The starting design was an antibody Fv modelled against the helices of a bacterial tetratricopeptide repeat protein. Its heavy-chain loops lay over a hydrophobic patch edged with glutamates, while the light chain rested on an adjoining helix. All structures and binding outcomes here were computed, and none came from an experiment.

Target: MAGQMDEAIKLYQQSIEIFPTAEAHTFLGWAYSFKGRLEDAIAECQKAIEVDPDFGNPYNDIGAYLIELGQYDEALPWLEQATQAKRYDAYFYAHYNMGRVWEQKGNWMRALSCYQEAYRLNPDYTLAERAMIRVRAKLN

Starting design: VH: QVQLQQSGPELVRPGVSVKISCKGSGYRFTLYDIHWVKQSHAESLEWIGVIITKTGKTNYNQKFKDKATMTVDISSSTAYLELARLTSEDSAIYYCARSPLGAYFLDYWGQGTLVTVSS VL: DIVMTQTPKFLLVSAGDKVTITCKASQSISNHLTWYQQKPGQSPKLLIYYASSQFAGVPDRFTGSGYGTDFTFTISTVQAEDLAVYFCQQALELPLTFGGGTKVEIK

In silico complex, binder last:
């Protein structure tokens, strides 16, 4: 697992040297995040944005990595940018992650609204459904 | 805590240049771009330009292209605004503000630097 | 350049009143409309971005709405500490442009 991720990092680095793409930088960021290298992951997301600022994935991923670093307020504007991106087909992740921020801050009403939007965008997203149930219980 | 700390007030004579500093702290400096905004009075905000902190590339409001020069020093997390050949019309409060890469909303602002051009 | 027309220029209200400020763009800016608060002697502070998204730490009484050219900023129950000048700004394209501001005073 960890050794396979080290090989993936090397392969993505070689791919980028030949032909840098926003997707390749985003995947390299994921590989770093799996190893707990969150600052390196964020740096790769920045490079993905520089290659294609319309690509939504790196904005969501920066937000998610900032959440893992405990920087919840800083994460929100990045997640909002993901919801506005022209090229992104998984907007429900960004809404779910915004819900996680509001839930951590104790704002149950805003958390519920975010989780409801994630569920509306993808009804098969069981994490959003479970989160809605959890947060509704706190409002009662 | 995200902070943009600007250099202190400037009292200068007409025709002199001034250089204002803006030091970012509490955040990943190159993940955000730095904008400069002029406030001539309480209800007059004018955008001067933006500098891309990682590359130093600039985009100026055409109104300020021959007046303002923006630079950045990544190693000190500091952006600079130089105003050339000052006149009384340049007397104002100058703000730095940051935007996340890819966006143009200004989430944190410096405290402002008052520039007074005396005749 | 996109011209931002902000109305009204001035409001004198009582604590507890609803404040409504409008901002009109000279061309569509989609939802790229931003609202700032500037209290006396302070720098502007971001309140609302993307027309309706509240920035961190902003009280719930501050809301925004709109799309295209017509935008509305609302303080649902104004408080004494809301005395400020409020600015809209389009964040769609360079050069960034601001509205002329709305001064809100509390009697």
């Amino acid at each position: 697992m960890a050794g396979q991720m080290d090989e993936a990092i090397k392969l993505y680095q070689q791919s980028i040297e030949i032909f840098p793409t926003a997707e390749a930088h985003t995947f390299l960021g994921w590989a770093y995040s799996f190893k707990g290298r969150l600052e390196d992951a964020i740096a790769e997301c920045q490079k993905a944005i520089e290659v294609d600022p319309d690509f939504g994935n790196p904005y969501n991923d920066i937000g998610a990595y900032l959440i893992e670093l405990g920087q919840y307020d800083e994460a929100l504007p990045w997640l909002e940018q993901a919801t506005q991106a022209k090229r992104y087909d998984a907007y429900f992740y960004a809404h779910y992650n915004m819900g996680r921020v509001w839930e951590q801050k104790g704002n149950w009403m805003r958390a519920l609204s975010c989780y409801q939007e994630a569920y509306r965008l993808n009804p098969d997203y069981t994490l959003a459904e479970r989160a809605m149930i959890r947060v509704r219980a706190k409002l009662n | 805590q995200v902070q943009l700390q600007q250099s202190g007030p400037e009292l200068v004579r007409p025709g002199v240049s001034v250089k204002i500093s803006c030091k970012g702290s509490g955040y990943r400096f190159t993940l955000y771009d730095i904008h400069w905004v002029k406030q001539s009075h309480a209800e007059s905000l004018e955008w001067i330009g933006v500098i891309i902190t990682k590359t130093g590339k600039t985009n100026y409001n055409q109104k300020f292209k021959d007046k303002a020069t923006m630079t950045v020093d990544i190693s000190s997390s500091t952006a600079y605004l130089e105003l050339a050949r000052l006149t009384s019309e340049d007397s104002a409060i100058y703000y730095c503000a940051r935007s996340p890469l890819g966006a143009y909303f200004l989430d944190y602002w410096g405290q402002g630097t008052l520039v007074t051009v005396s005749s | 350049d996109i011209v931002m027309t902000q109305t009204p220029k001035f409001l004198l209200v009582s604590a507890g009143d609803k404040v409504t400020i409008t901002c009109k763009a000279s061309q569509s800016i989609s939802n790229h409309l931003t609202w700032y608060q500037q209290k006396p002697g302070q720098s502007p502070k971001l309140l609302i971005y993307y027309a309706s998204s509240q920035f961190a730490g902003v009280p719930d009484r501050f809301t925004g709405s709109g799309y295209g050219t017509d935008f509305t900023f609302t303080i649902s129950t104004v408080q004494a500490e809301d005395l400020a000048v409020y600015f809209c700004q389009q964040a769609l394209e360079l050069p960034l442009t601001f509205g002329g501001g709305t001064k809100v005073e509390i009697k």

Numbering is sequential along each chain. Each mutant was compared with the parent sequence, meaning the best design up to that point.

The first mutant changed heavy-chain leucine 101 to isoleucine and light-chain tyrosine 49 to aspartate. Leu101, in CDR-H3, had touched target Gln46 and Ile49, and framework Tyr49 had rested on target Pro77 and Glu80. Predicted binding was much weaker, with no reliable pose. Aspartate beside Glu80 could be repulsive, though either edit might have been responsible.

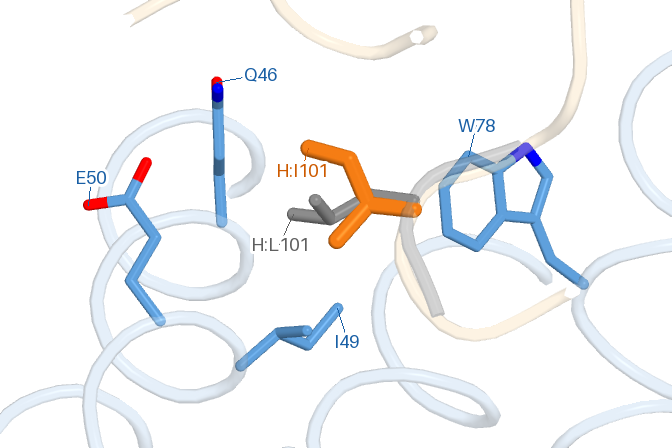
Heavy-chain leucine 101 to isoleucine, overlaid on the parent pose near target Gln46 and Ile49, with the old side chain gray, the new one orange and target residues blue. Here and below, any dashes link polar atoms that lie close in one sampled model; the text follows the consensus of the predictions, so the two can differ.

Next came heavy-chain leucine 31 to isoleucine with light-chain tyrosine 49 to phenylalanine. Leu31, in CDR-H1, had nestled among target Ile42, Gln46, Ile62 and Trp78. Predicted affinity fell. Ile31 no longer reached Ile62, while Phe49 kept tyrosine's contacts with Pro77 and Glu80. This mutant alone could not distinguish the cost of altered branching from that of the missing hydroxyl.

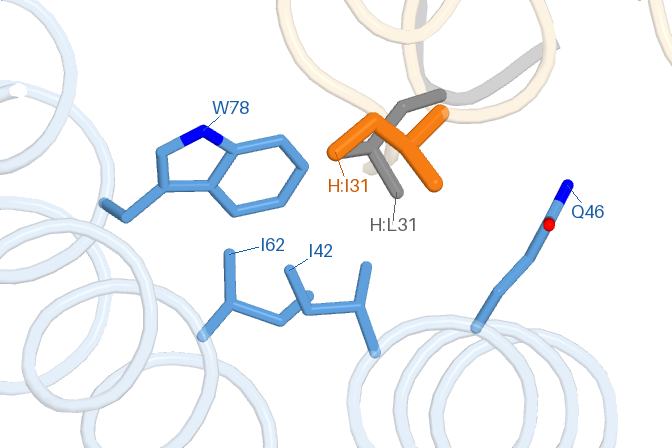
Heavy-chain leucine 31 to isoleucine among target Ile42, Gln46, Ile62 and Trp78.

Light-chain phenylalanine 55 to leucine altered a CDR-L2 ring lying against target Pro77. The edit was expected to reduce affinity sharply, and the complex could not be placed with confidence. Aromatic faces stack well on proline, which leucine probably could not imitate.

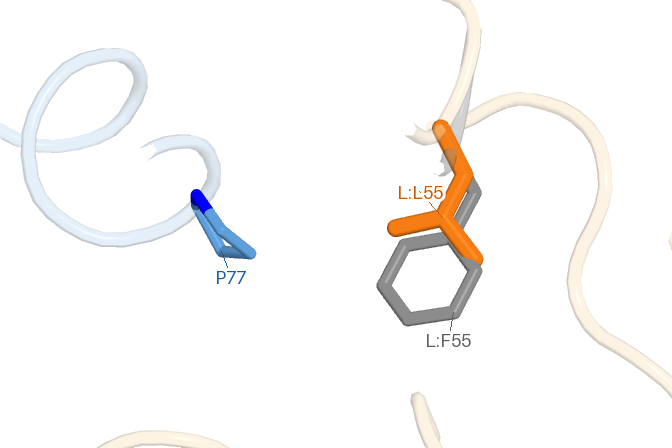
Light-chain phenylalanine 55 to leucine, overlaid on the parent pose at target Pro77.

Heavy-chain arginine 98 to lysine was then paired with light-chain tyrosine 49 to phenylalanine. Arg98, at the base of CDR-H3, had formed a salt bridge with target Glu74. Predicted affinity dropped steeply, leaving no dependable pose. Since an earlier mutant had docked with Phe49, suspicion fell on lysine, which keeps the charge but lacks arginine's reach and hydrogen-bonding geometry.

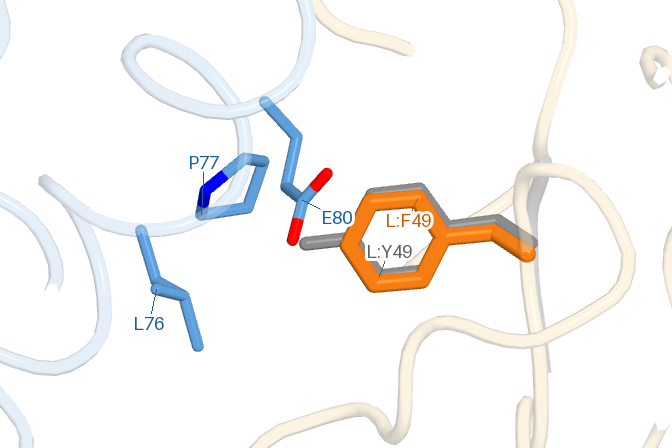
Light-chain tyrosine 49 to phenylalanine beside target Leu76, Pro77 and Glu80.

Heavy-chain glycine 102 to tyrosine put a ring where CDR-H3 had only grazed target Tyr59 and Gln81. Predicted binding became far weaker, and the pose was uncertain. There may have been no room, or the loop may have needed glycine's backbone freedom.

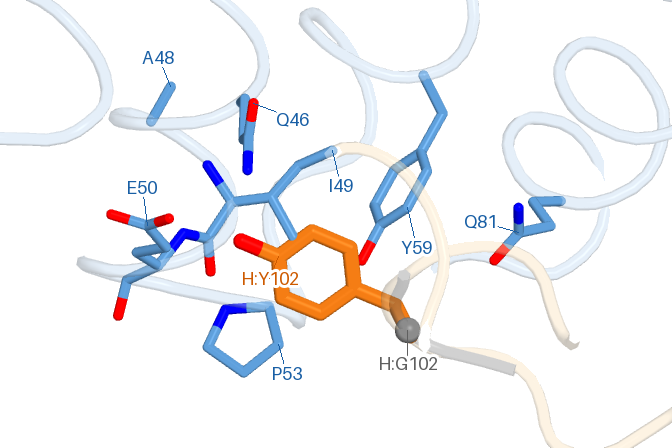
Heavy-chain glycine 102 to tyrosine, overlaid on the parent pose near target Ile49, Tyr59 and Gln81.

Another mutant combined heavy-chain arginine 28 to valine with heavy-chain leucine 101 to methionine. Arg28, in CDR-H1, had salt-bridged target Glu39, leaned on Ile42 and hydrogen-bonded to Gln71. Predicted affinity was essentially unchanged. Val28 made no lasting contact, while Met101 retained leucine's partners, Gln46 and Ile49, and added Trp78. Either arginine had contributed little, or methionine made up the difference.

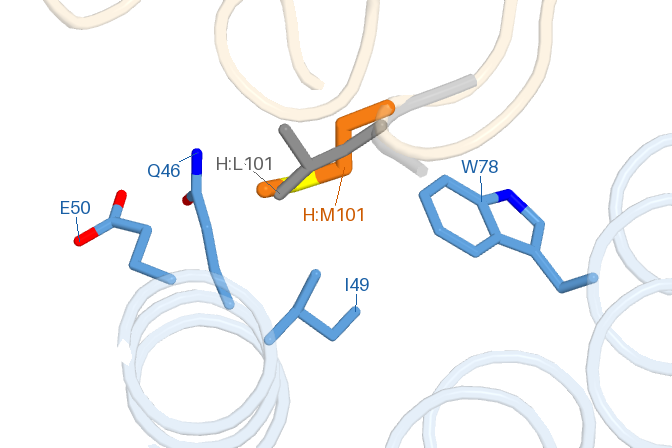
Heavy-chain leucine 101 to methionine near target Gln46, Ile49 and Trp78.

Light-chain tyrosine 49 to arginine was tried with light-chain tyrosine 50 to aspartate. Together the rings had covered target Pro77, Glu80, Gln81 and Gln84. The pair was expected to reduce affinity greatly, and no convincing complex emerged. Arginine might have suited Glu80, but both flat packing surfaces were gone and an acid now sat nearby.

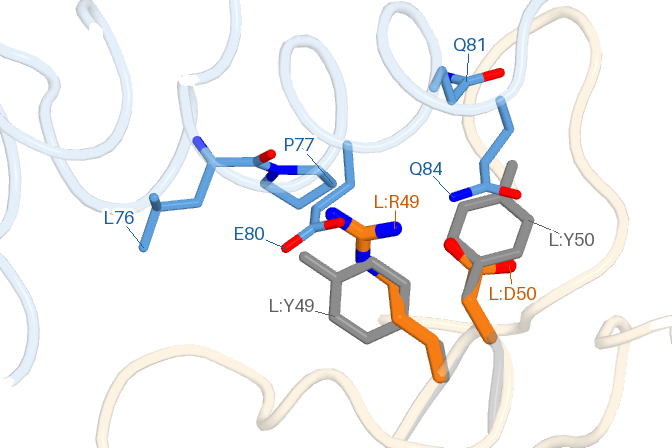
Light-chain tyrosine 49 to arginine and tyrosine 50 to aspartate, overlaid on the parent pose by target Pro77, Glu80, Gln81 and Gln84.

Light-chain tyrosine 50 to glycine removed just the CDR-L2 side chain lying across target Glu80, Gln81 and Gln84. Predicted binding was far weaker, without a trustworthy pose. The ring's broad contact with these long polar side chains apparently mattered in its own right.

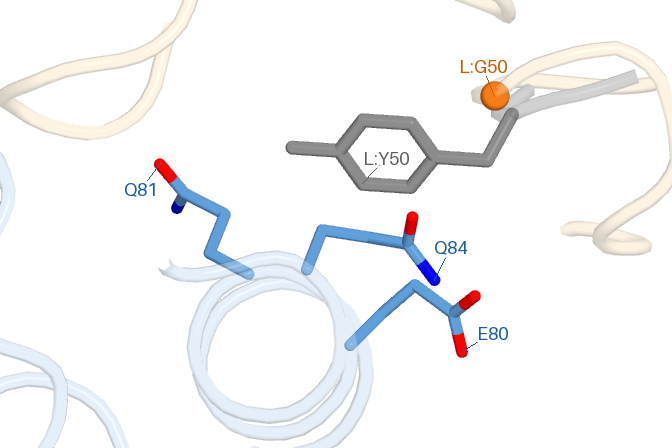
Light-chain tyrosine 50 to glycine opposite target Glu80, Gln81 and Gln84.

In CDR-L1, light-chain asparagine 31 to leucine replaced a hydrogen-bond partner of target Gln84. Predicted affinity fell heavily, and the docking became unreliable. Leucine is similar in size but cannot hydrogen-bond through its side chain, so it may have left the glutamine unsatisfied.

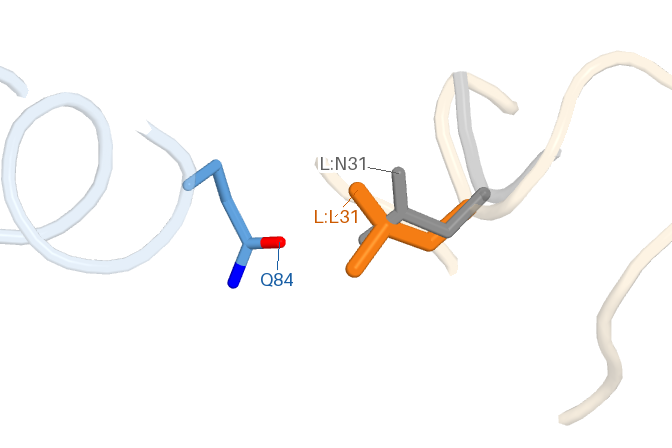
Light-chain asparagine 31 to leucine next to target Gln84.

Heavy-chain arginine 28 to phenylalanine came with heavy-chain threonine 55 to serine. Arg28 had engaged target Glu39, Ile42 and Gln71, whereas Thr55, in CDR-H2, had no persistent partner. Predicted binding was stronger, and this mutant became the parent sequence. Phe28 settled against Glu39, Ile42, Leu66 and Leu69, while Ser55 stayed clear of the target. Covering those leucines, which neither arginine nor valine had done, probably outweighed the lost salt bridge, although the edits were not tested separately.

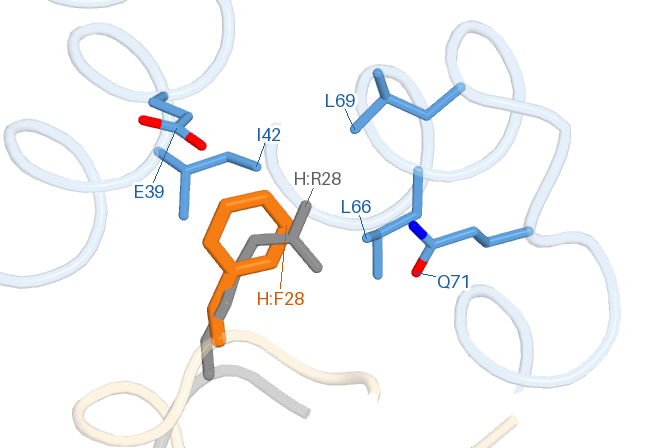
Heavy-chain arginine 28 to phenylalanine near target Glu39, Ile42, Leu66, Leu69 and Gln71.

Heavy-chain lysine 54 to aspartate reversed the charge of a CDR-H2 residue salt-bridged to target Glu50. This was expected to reduce affinity severely, and no credible pose remained. Repulsion between the carboxylates was the likely cause.

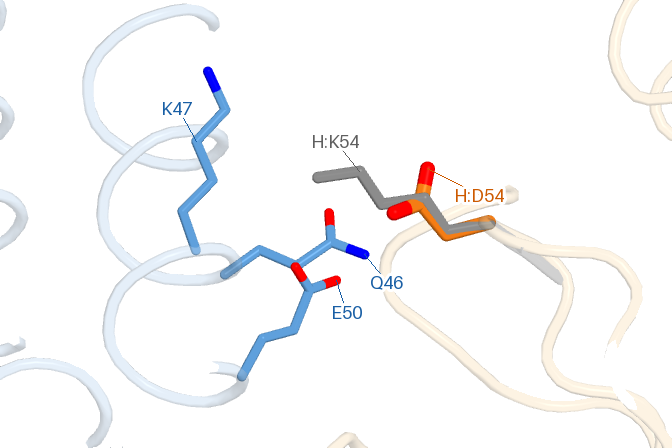
Heavy-chain lysine 54 to aspartate, overlaid on the parent pose near target Gln46, Lys47 and Glu50.

Heavy-chain leucine 31 to isoleucine returned on its own, at the site touching target Ile42, Gln46, Ile62 and Trp78. Predicted affinity held about level, and the edit was not kept. Ile62 was again out of reach. Heavy-chain Tyr108 replaced heavy-chain Tyr32 as a hydrogen-bond partner of target Glu74, and light-chain Phe55 gained packing on Pro77. This suggested that light-chain Phe49 had caused the earlier pair's decline, though the parent sequence had since changed.

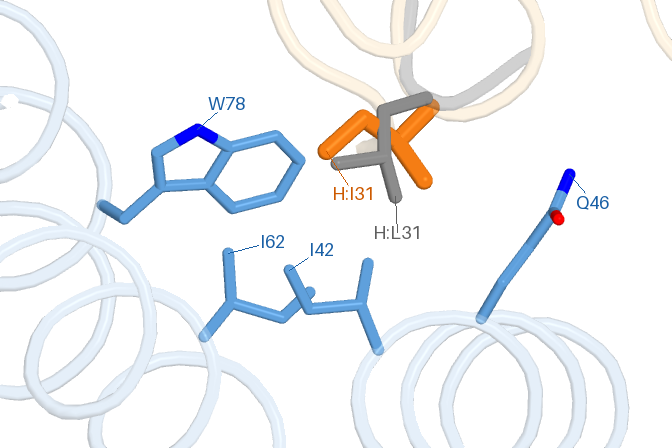
Heavy-chain leucine 31 to isoleucine beside target Ile42, Gln46, Ile62 and Trp78.

Light-chain phenylalanine 55 to tyrosine added a hydroxyl to a ring that, in this parent sequence, only brushed target Pro77. Predicted affinity rose, and the edit was carried forward. Tyr55 packed properly against the proline. Taken with the leucine mutant, this pointed to a preference for an aromatic ring; the hydroxyl may have helped position it, but showed no hydrogen bond to the target.

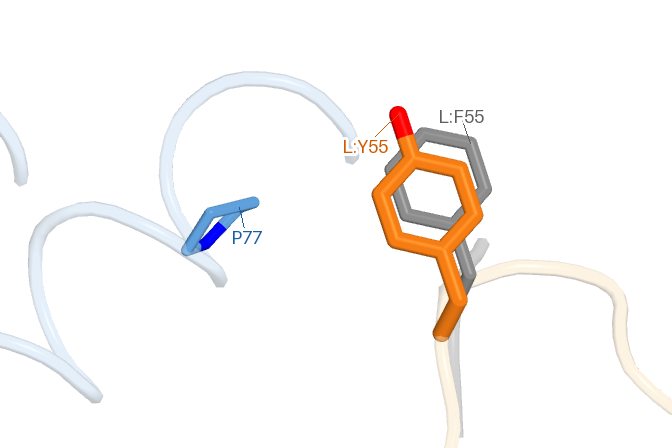
Light-chain phenylalanine 55 to tyrosine against target Pro77.

Heavy-chain aspartate 33 to serine was combined with heavy-chain lysine 54 to threonine. Asp33, in CDR-H1, had no regular target contact, and Lys54 had paired with target Glu50. Together they were expected to enhance affinity, and both entered the parent sequence. Thr54 hydrogen-bonded to Glu50, and Ser33 remained out of contact. Heavy-chain Val2 stopped touching Glu74, and heavy-chain Thr30 lost its backbone hydrogen bond to Gln46. The contacts did not explain the gain, though removing an acid near an acidic surface may have helped.

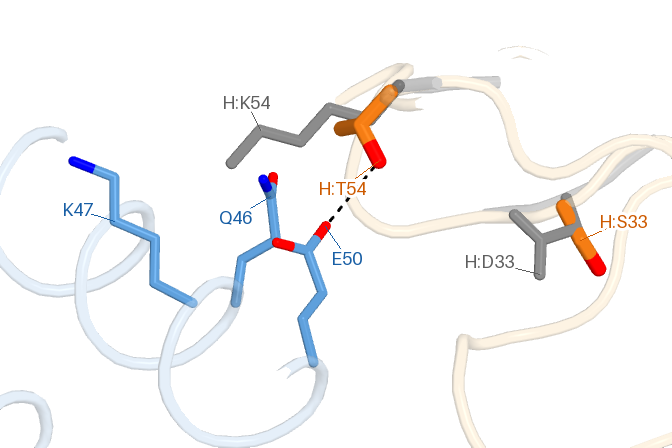
Heavy-chain lysine 54 to threonine and aspartate 33 to serine, with target Gln46, Lys47 and Glu50.

Heavy-chain threonine 30 to isoleucine removed a CDR-H1 hydroxyl that was hydrogen-bonded to target Gln46. Predicted binding hardly changed, so the parent sequence stood. Ile30 touched target Ala43, and heavy-chain Thr54 picked up packing and a hydrogen bond with Gln46, plausibly compensating.

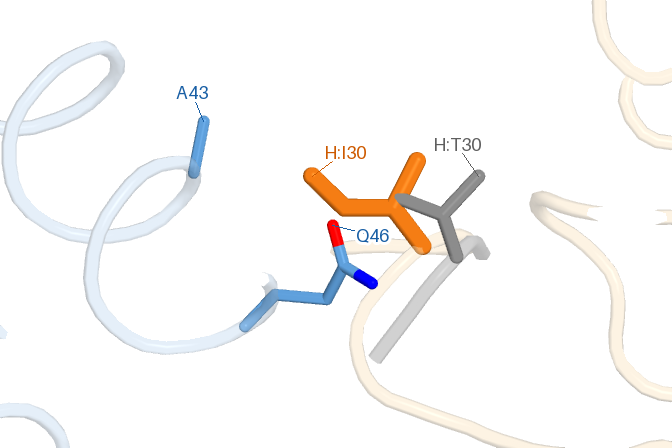
Heavy-chain threonine 30 to isoleucine near target Ala43 and Gln46.

Heavy-chain phenylalanine 28 to threonine was joined by heavy-chain threonine 54 to lysine. Phe28 had covered target Glu39, Ile42, Leu66 and Leu69, and Thr54 had bonded to Glu50. Predicted affinity fell a long way. Thr28 found no stable partner, and Lys54 merely skimmed Gln46, Lys47 and Glu50. Heavy-chain Leu31 also lost Ile62, and heavy-chain Thr30 switched to a backbone bond with Gln46. Earlier parents had tolerated Lys54, so uncovering the hydrophobic patch was the likelier cause.

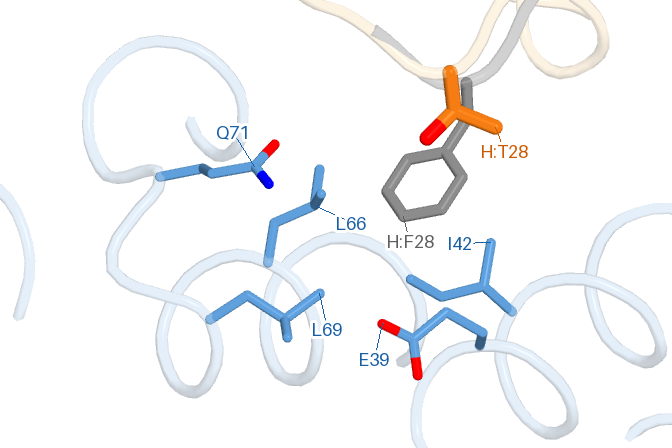
Heavy-chain phenylalanine 28 to threonine near target Glu39, Ile42, Leu66 and Leu69.

Heavy-chain leucine 101 to proline changed a residue now only loosely touching target Gln46, Ile49, Tyr59, Trp78 and Gln81. Predicted binding was much weaker, with no well-defined pose. Given such light contacts, proline's restricted backbone may have done the damage by distorting CDR-H3.

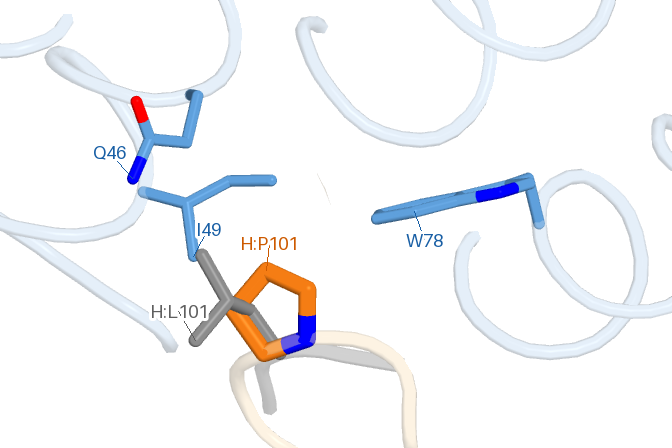
Heavy-chain leucine 101 to proline near target Gln46, Ile49 and Trp78.

The best design overall carried heavy-chain Phe28, Ser33, Thr54 and Ser55 with light-chain Tyr55. Its modelled interface was confident, and its predicted binding was far stronger than that of the starting design.

Final design: VH: QVQLQQSGPELVRPGVSVKISCKGSGYFFTLYSIHWVKQSHAESLEWIGVIITTSGKTNYNQKFKDKATMTVDISSSTAYLELARLTSEDSAIYYCARSPLGAYFLDYWGQGTLVTVSS VL: DIVMTQTPKFLLVSAGDKVTITCKASQSISNHLTWYQQKPGQSPKLLIYYASSQYAGVPDRFTGSGYGTDFTFTISTVQAEDLAVYFCQQALELPLTFGGGTKVEIK

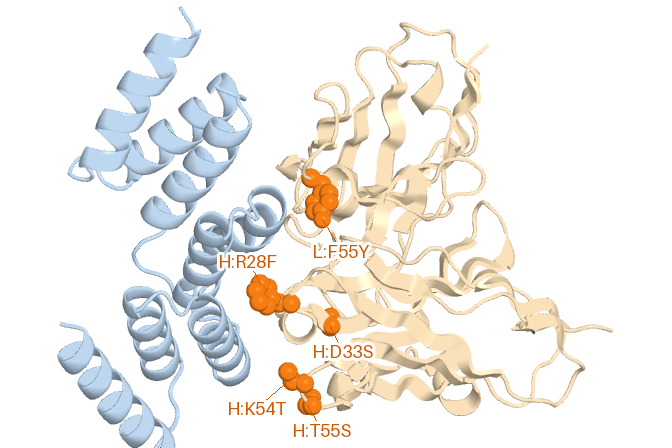
The final complex, with the target pale blue, the binder pale orange and side chains differing from the start as orange spheres.

For this target, the predictions favored aromatic rings in key places: heavy-chain Phe28 over target Ile42, Leu66 and Leu69, and light-chain tyrosines 49, 50 and 55 along target Pro77, Glu80 and Gln84. Around target Trp78, they retained heavy-chain Tyr32 and Pro100 and accepted leucine or isoleucine at heavy-chain 31. The favored polar contacts were heavy-chain Arg98 with target Glu74, light-chain Asn31 with target Gln84, and a hydrogen-bond donor such as threonine at heavy-chain 54 with target Glu50. Heavy-chain 30 was more forgiving. The predictions argued against placing acids opposite the target's glutamates, trading the rings for smaller side chains, putting a hydrophobic residue at light-chain 31, and introducing proline at heavy-chain 101 or bulk at heavy-chain 102.